Student: The target is a phytase domain-containing protein from Gammaproteobacteria.

Target sequence: MQIHVDDSTKSLNAADAEQLTLGLTASGNKGYEGLAYDSKGKRLFVARERDPVQIIEVRGFPRVNADAPGNLQVITDGKRDGKLSVRDLSSLQFDEASGHLLALSDESKRILELDTTGRPIGSGSLKEGDMGLSKSVPQAEGMAMDDEGTLYLVSEPNLFYVFRKP

Starting minibinder sequence: MRLDLDRIYDEEDLTLLSDNTVEVGGRVIYIPPDLPNDVILKKDGDRVFVLDVEENTVYVYKEE

Modelled complex:
């Protein structure tokens, strides 16, 4: 948590920050490591990396206004999660143009695409010979997307990939 | 969806501007890598979502 205030700087004000703690008391596994937000749908997505992999949708956080308390909803789908068929989830990214959620699996070398309702509808392979790659992505750790739909992906050791739609 | 590799940059090509922000090809990109701070960031307009991996807590800050 960080507090920084001055007249001309952009800063994060922790005193006014909304927060949401996710209940992972019994798993004993690594915590949540994926984060994405759907601006139009007002949906927060958080991914548990493994054991089991899980994608959680949260509605009502953050609050839209200071009006009536938002109905906080934490939505899970264990059947869908069990069918993702990946070994881990390393990152999430929401594609505002399509309304689809992208989920990165480093261990499975895939980027999953989930439709607006959370169903898997396709994937891209991060292995040699796929998506124009001459070598597999060694250790994919994060994704971002710009307004034009270009996907940026970071991998160790210090590699930065730019993928475009054909 | 279908994607095709356009370019790969390595450490010599990247300019780190701030926490989880890099400049690539003249564009500023917010990348939530696994940093020593154990946090993941995502921006949404003037808001910044921060996942604290150790606490399993999502914070939302307003960027001023």
């Amino acid at each position: 948590m960080q507090i920084h205030v001055d007249d001309s700087t952009k800063s994060l004000n922790a005193a006014d920050a909304e927060q949401l703690t996710l209940g992972l008391t019994a798993s004993g596994n690594k915590g949540y490591e994926g984060l994405a937000y759907d601006s139009k749908g007002k949906r927060l997505f958080v991914a548990r990396e493994r054991d089991p992999v899980q994608i959680i949708e949260v509605r009502g956080f953050p609050r839209v206004n200071a009006d009536a308390p938002g109905n906080l909803q934490v939505i899970t789908d264990g059947k869908r999660d069990g069918k993702l068929s990946v070994r881990d989830l390393s990152s999430l990214q929401f594609d505002e143009a399509s309304g689809h959620l992208l989920a990165l699996s480093d261990e499975s070398k895939r980027i999953l695409e989930l439709d607006t309702t959370g169903r898997p509808i396709g994937s891209g392979s991060l292995k040699e010979g796929d998506m124009g790659l001459s070598k597999s992505v060694p250790q994919a750790e994060g994704m971002a997307m710009d307004d034009e739909g270009t996907l940026y992906l970071v991998s160790e050791p210090n590699l930065f990939y730019v993928f475009r739609k054909p | 969806m279908r994607l095709d590799l356009d370019r790969i940059y390595d450490e010599e090509d990247l300019t780190l501007l701030s926490d989880n922000t890099v400049e690539v090809g003249g564009r500023v990109i917010y990348i939530p890598p696994d940093l020593p701070n154990d946090v993941i960031l995502k921006k949404d307009g003037d808001r910044v979502f921060v996942l604290d991996v150790e606490e399993n807590t999502v914070y939302v800050y307003k960027e001023e």

Tutor: The structures and binding effects here, however plausible, are computed rather than measured.

Student: Is the binder mutation R47Y harmful or helpful to the complex?

Tutor: Roughly neutral, by prediction. Arginine only grazes target Y37 and P62. Tyrosine rests against P62, but binder D44 loses its hydrogen bond to target S39. The starting sequence remains our working design.

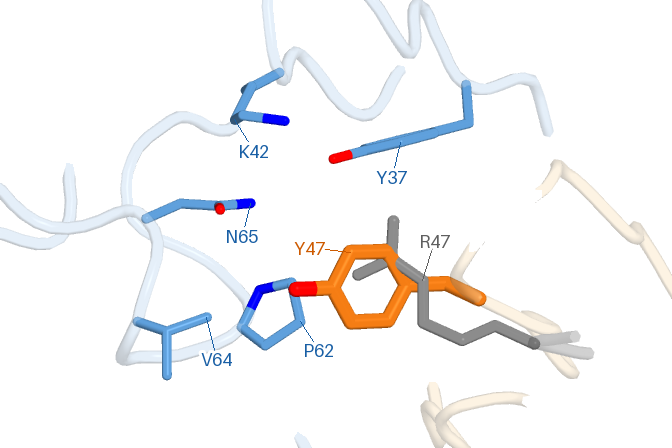
R47Y near target Y37 and P62, with the old side chain gray, the new one orange and target residues blue. Only one of the repeated predictions is pictured each time, with dashes for its possible hydrogen bonds; the description keeps to bonds found in a majority of the models.

Student: Does I8N+F49W lose or gain affinity?

Tutor: It is predicted to lose affinity. Binder I8 normally meets target Y161, and F49 meets target Y37, L44 and P62. A polar asparagine or bulkier tryptophan might disturb that packing, but the variant cannot be placed reliably, and neither mutation can be singled out.

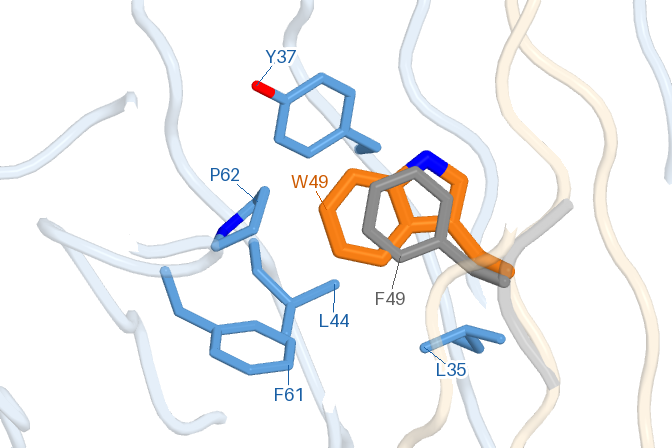
F49W beside target Y37, L44 and P62.

Student: Does D34K leave binding unchanged?

Tutor: No, predicted binding goes up, and D34K enters the working design. The loop aspartate brushes target E141; lysine also skims target V154, S155 and N158. Replacing a negative charge near a glutamate plausibly helps. Elsewhere, binder R27 gains a salt bridge to target D147.

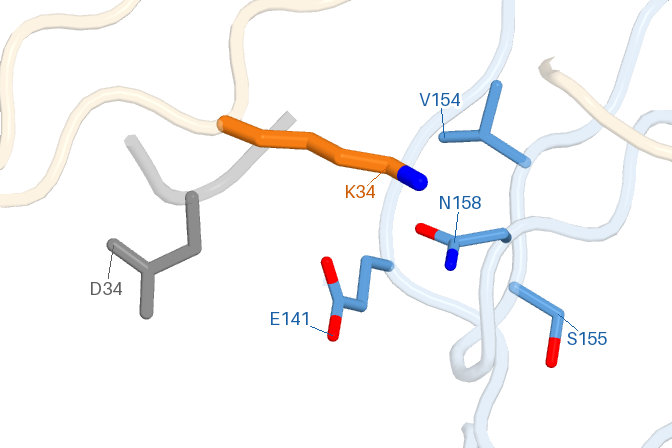
D34K near target E141, V154, S155 and N158.

Student: Is L17N bad news for binding?

Tutor: Yes, modelled binding suffers. The loop leucine only just reaches target D7, and asparagine has no lasting target contact. So small a difference doesn't explain the loss.

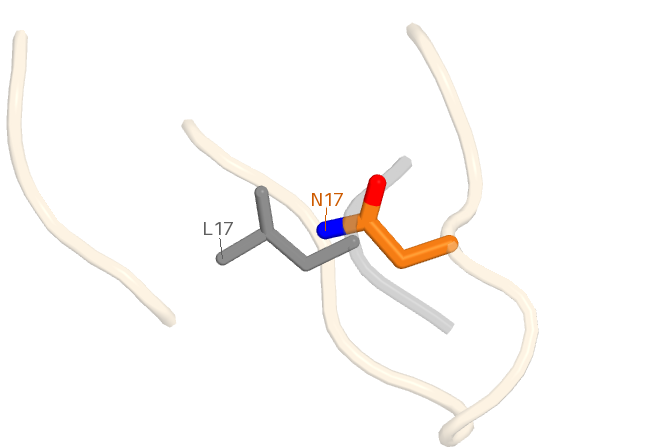
L17N, with no target residue close enough to draw.

Student: Rank Y9K against the working design: which binds more strongly?

Tutor: The working design, by a large predicted margin. In the binder's first strand, Y9 pairs its backbone with target F160 and lies against F160 and V162. The lysine variant has no reliable placement, suggesting that this hydrophobic patch suits a ring much better than a charge.

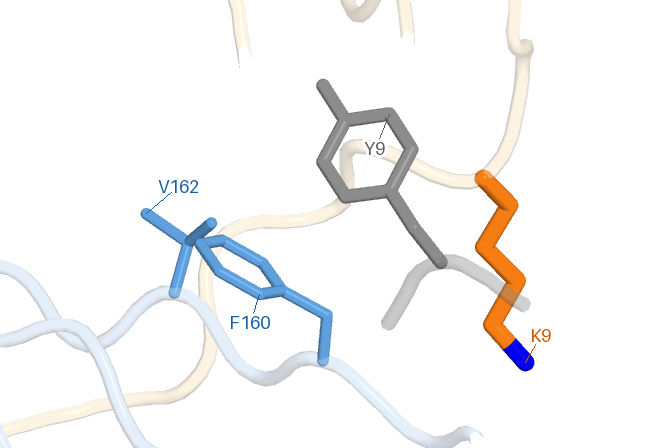
Y9K laid onto the earlier design's pose, beside target F160 and V162.

Student: Compare G25E+P33R with the working design: which binds more tightly?

Tutor: The variant is expected to, and both mutations carry forward. Neither loop position had a steady partner before. Now E25 forms a salt bridge with target R164, while R33 forms one with target E141 and leans on V154. Both match nearby charges, though their contributions can't be separated.

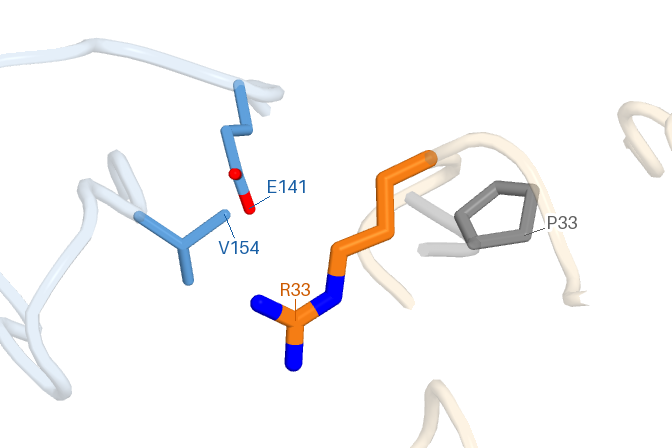
P33R beside target E141 and V154.

Student: Does S18D+L51M harm or help?

Tutor: Neither, in the prediction. Loop residue 18 moves from grazing target D6 to touching it with a like charge. In strand five, leucine contacts target Y32, E33 and L35, while methionine keeps only Y32. Binder V58 picks up target L35, perhaps compensating. Neither mutation is kept.

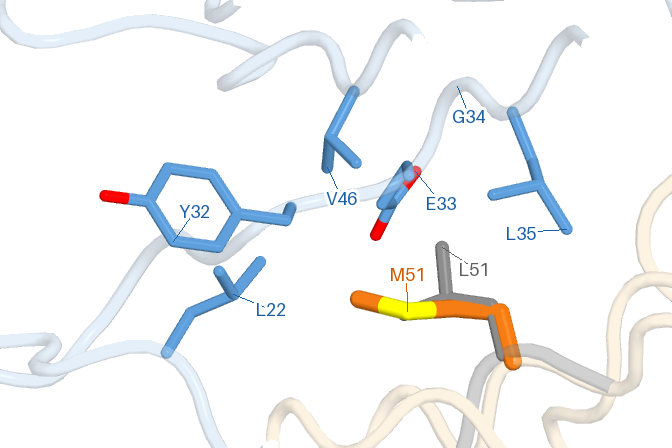
L51M near target Y32, E33 and L35.

Student: Does D19E gain or lose affinity?

Tutor: Neither is predicted, so D19 stays. This loop aspartate sits near the like charge of target D7. Glutamate touches D7 but is just as negative, which may be why little changes.

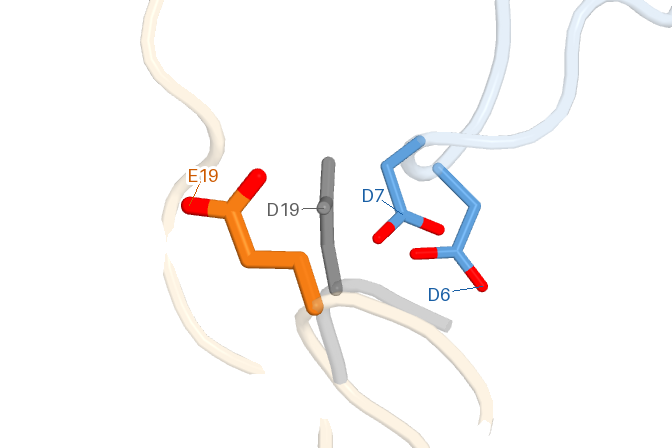
D19E near target D6 and D7.

Student: Is binding unchanged by I8V?

Tutor: Yes, essentially, as modelled. Both side chains rest on target Y161 from the first strand, so a smaller hydrophobic residue seems sufficient. The working design keeps I8.

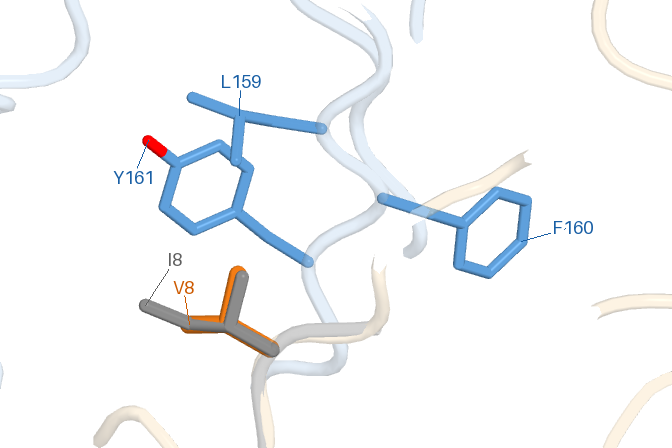
I8V beside target L159, F160 and Y161.

Student: Does N37D+V53L spell trouble?

Tutor: No, the predicted news is neutral, and the pair is left behind. Both sit in loops: position 37 gives up a faint contact with target H4, while leucine at 53 meets target E33 as valine does.

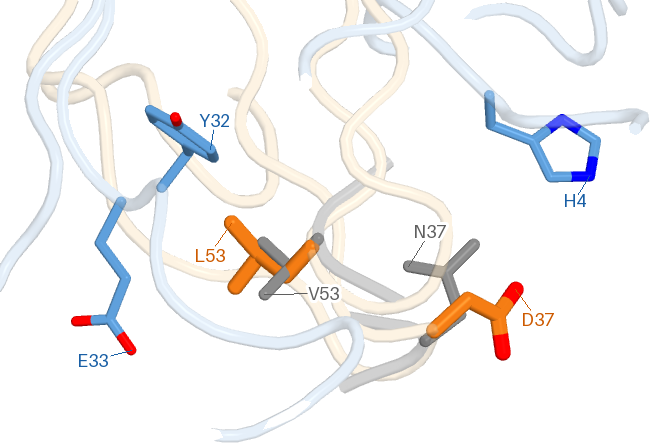
N37D+V53L near target H4, Y32 and E33.

Student: Which ranks as the stronger binder, K42I or the working design?

Tutor: The variant is predicted to be stronger and becomes the working design. In strand four, lysine touches target L35 and hydrogen bonds to Q93. Isoleucine gives up that bond but covers target L35, A36 and Y37. This largely nonpolar patch seems to reward compact hydrophobic packing.

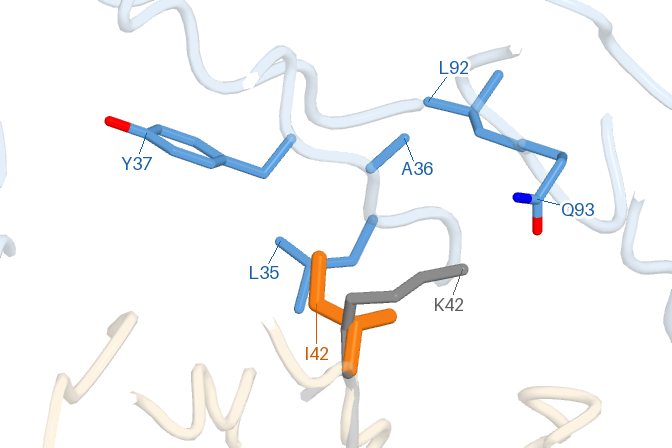
K42I beside target L35, A36, Y37 and Q93.

Student: Between L5S and the working design, which holds the target more tightly?

Tutor: Neither; their predictions look equivalent, and L5 stays. Serine loses leucine's contacts with target G132 and Y161, but still touches target L133 and F163 and keeps the backbone hydrogen bond to M131. That may suffice at this first-strand position.

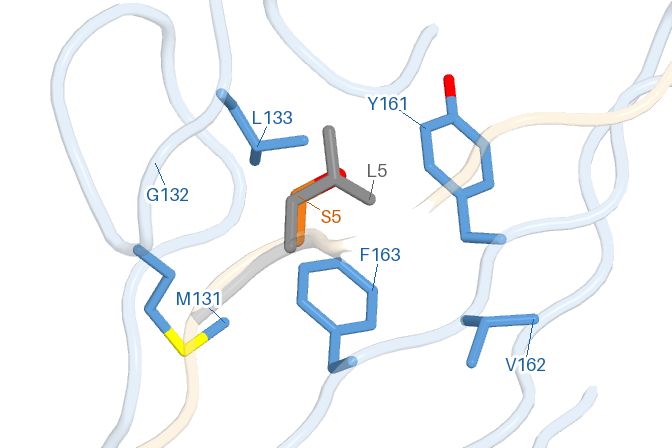
L5S among target M131, L133, Y161 and F163.

Student: Is T21A helpful or harmful?

Tutor: It is computed to be about neutral and isn't kept. Neither threonine nor alanine at this second-strand position steadily engages the target.

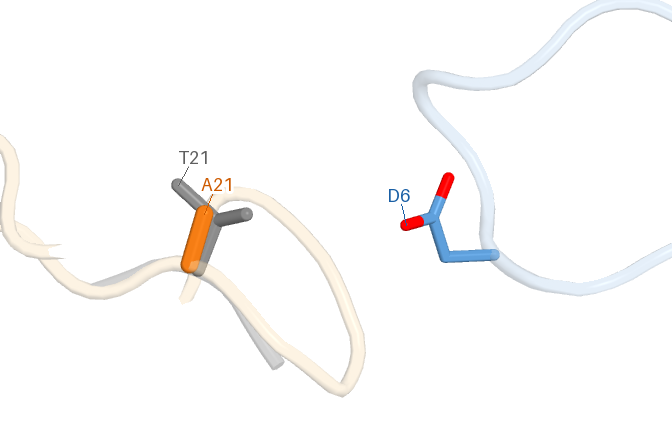
T21A near target D6.

Student: Would I31V lose or gain affinity?

Tutor: Neither is expected, so I31 remains. The loop isoleucine sits against target G142, M143, Y152, V154 and F160. Valine exchanges Y152 for target A144 and keeps the rest, apparently preserving the hydrophobic fit.

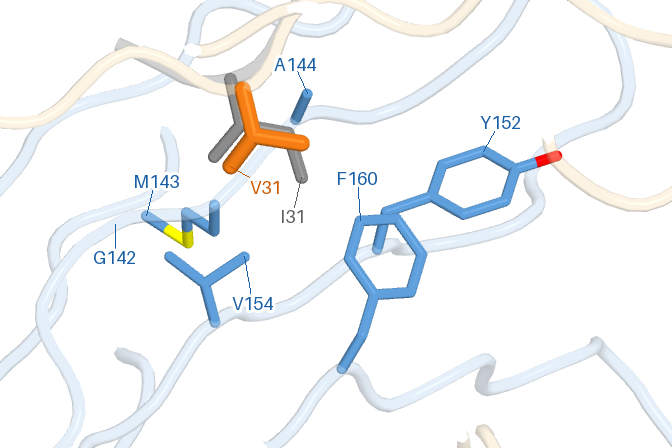
I31V among target A144, Y152, V154 and F160.

Student: Does E25K+R27P leave binding as it is?

Tutor: No, predicted binding falls sharply. Binder E25 forms a salt bridge with target R164, and R27, in strand three, with target D146, D147 and E148. Neither replacement holds a target contact. Lost charge pairing is a likely cause, and proline may also distort the strand, but the blame can't be divided.

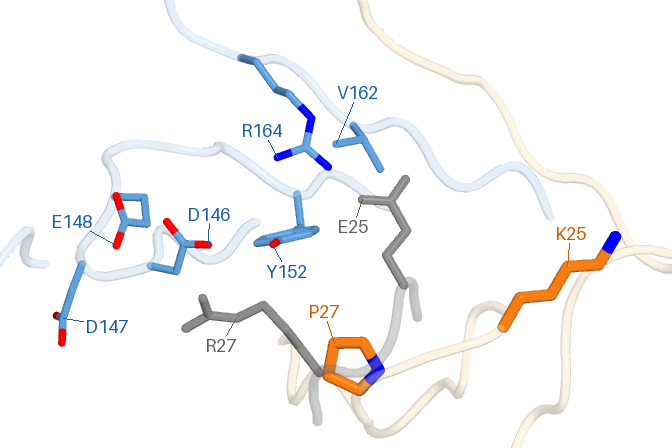
E25K+R27P near target D146, D147, E148 and R164.

Student: Frankly, is I31N bad news?

Tutor: Yes, binding suffers in the prediction. Asparagine holds none of isoleucine's contacts, including those with target Y152, V154 and F160. Since the smaller valine is tolerated, polarity is a likelier problem than size.

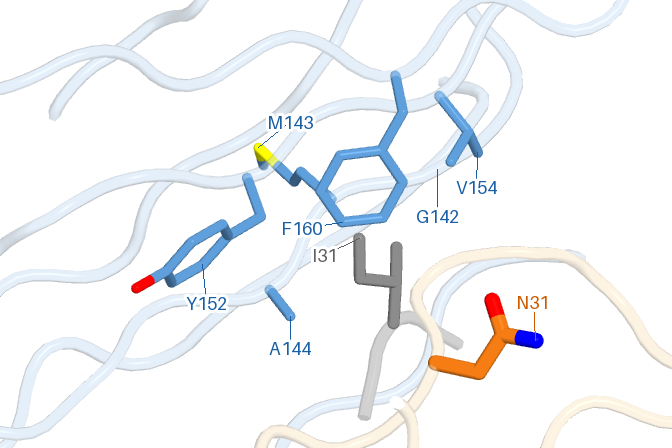
I31N near target M143, Y152, V154 and F160.

Student: How does F49Y+E54D rank against the working design?

Tutor: The working design is predicted to bind more strongly. Tyrosine in strand five keeps phenylalanine's contacts with target Y37, L44 and P62, and loop position 54 has no steady partner either way. Farther off, binder E11 loses backbone pairing with target N158, and binder E12 loses its hold on that residue. The local contacts don't explain the decline or identify its source.

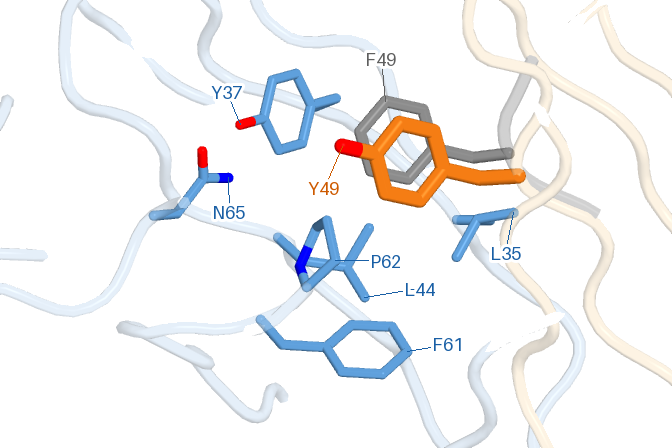
F49Y beside target Y37, L44 and P62.

Student: Compare I42F+V53L with the working design: which binds more tightly?

Tutor: The working design does, as modelled. Phenylalanine still meets target L35, A36 and Y37, and leucine still meets target E33. V53L is tolerated alongside N37D, so suspicion falls on the ring's bulk, though no variant isolates it.

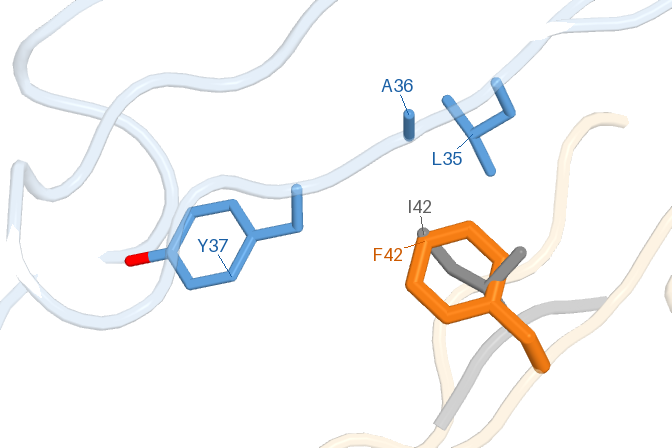
I42F beside target L35, A36 and Y37.

Student: Which design is best overall?

Tutor: The one carrying G25E+P33R+D34K+K42I. It is predicted to bind far better than the start, with a confidently modelled interface.

Final sequence: MRLDLDRIYDEEDLTLLSDNTVEVEGRVIYIPRKLPNDVILIKDGDRVFVLDVEENTVYVYKEE

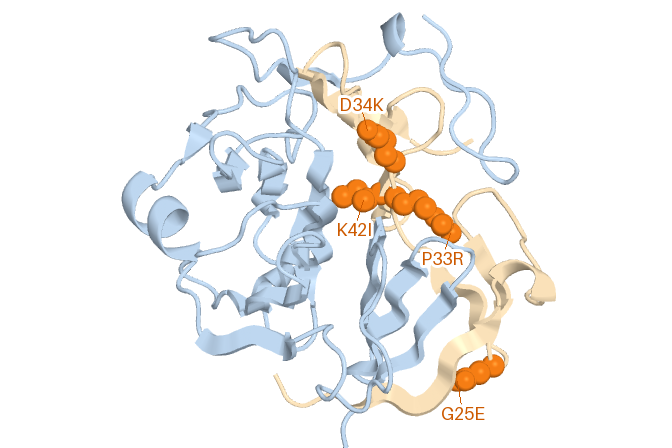
The final complex, with the target pale blue, the binder pale orange and the side chains of G25E+P33R+D34K+K42I as orange spheres.

Student: What does this target want from a binder?

Tutor: The predictions favor backbone pairing along two binder strands: residues 4 to 9 with target F160, V162 and R164, and residues 56 to 60 with target E18, L20 and L22.

They also favor nonpolar packing: the ring of binder Y9 on target F160 and V162, isoleucine or valine at 31 by target V154 and F160, isoleucine at 42 on target L35 to Y37, and phenylalanine at 49 by target L44 and P62. Complementary charges surround these, with binder E25 facing target R164, R27 facing target D146 to E148, R33 facing target E141, and K34 facing target E33 in the final model.

The predictions argue against lysine at binder position 9 and asparagine at 17 or 31. With less certainty, since those mutations come in pairs, they also discourage larger rings at 42 and 49 and breaking the salt bridges at 25 and 27.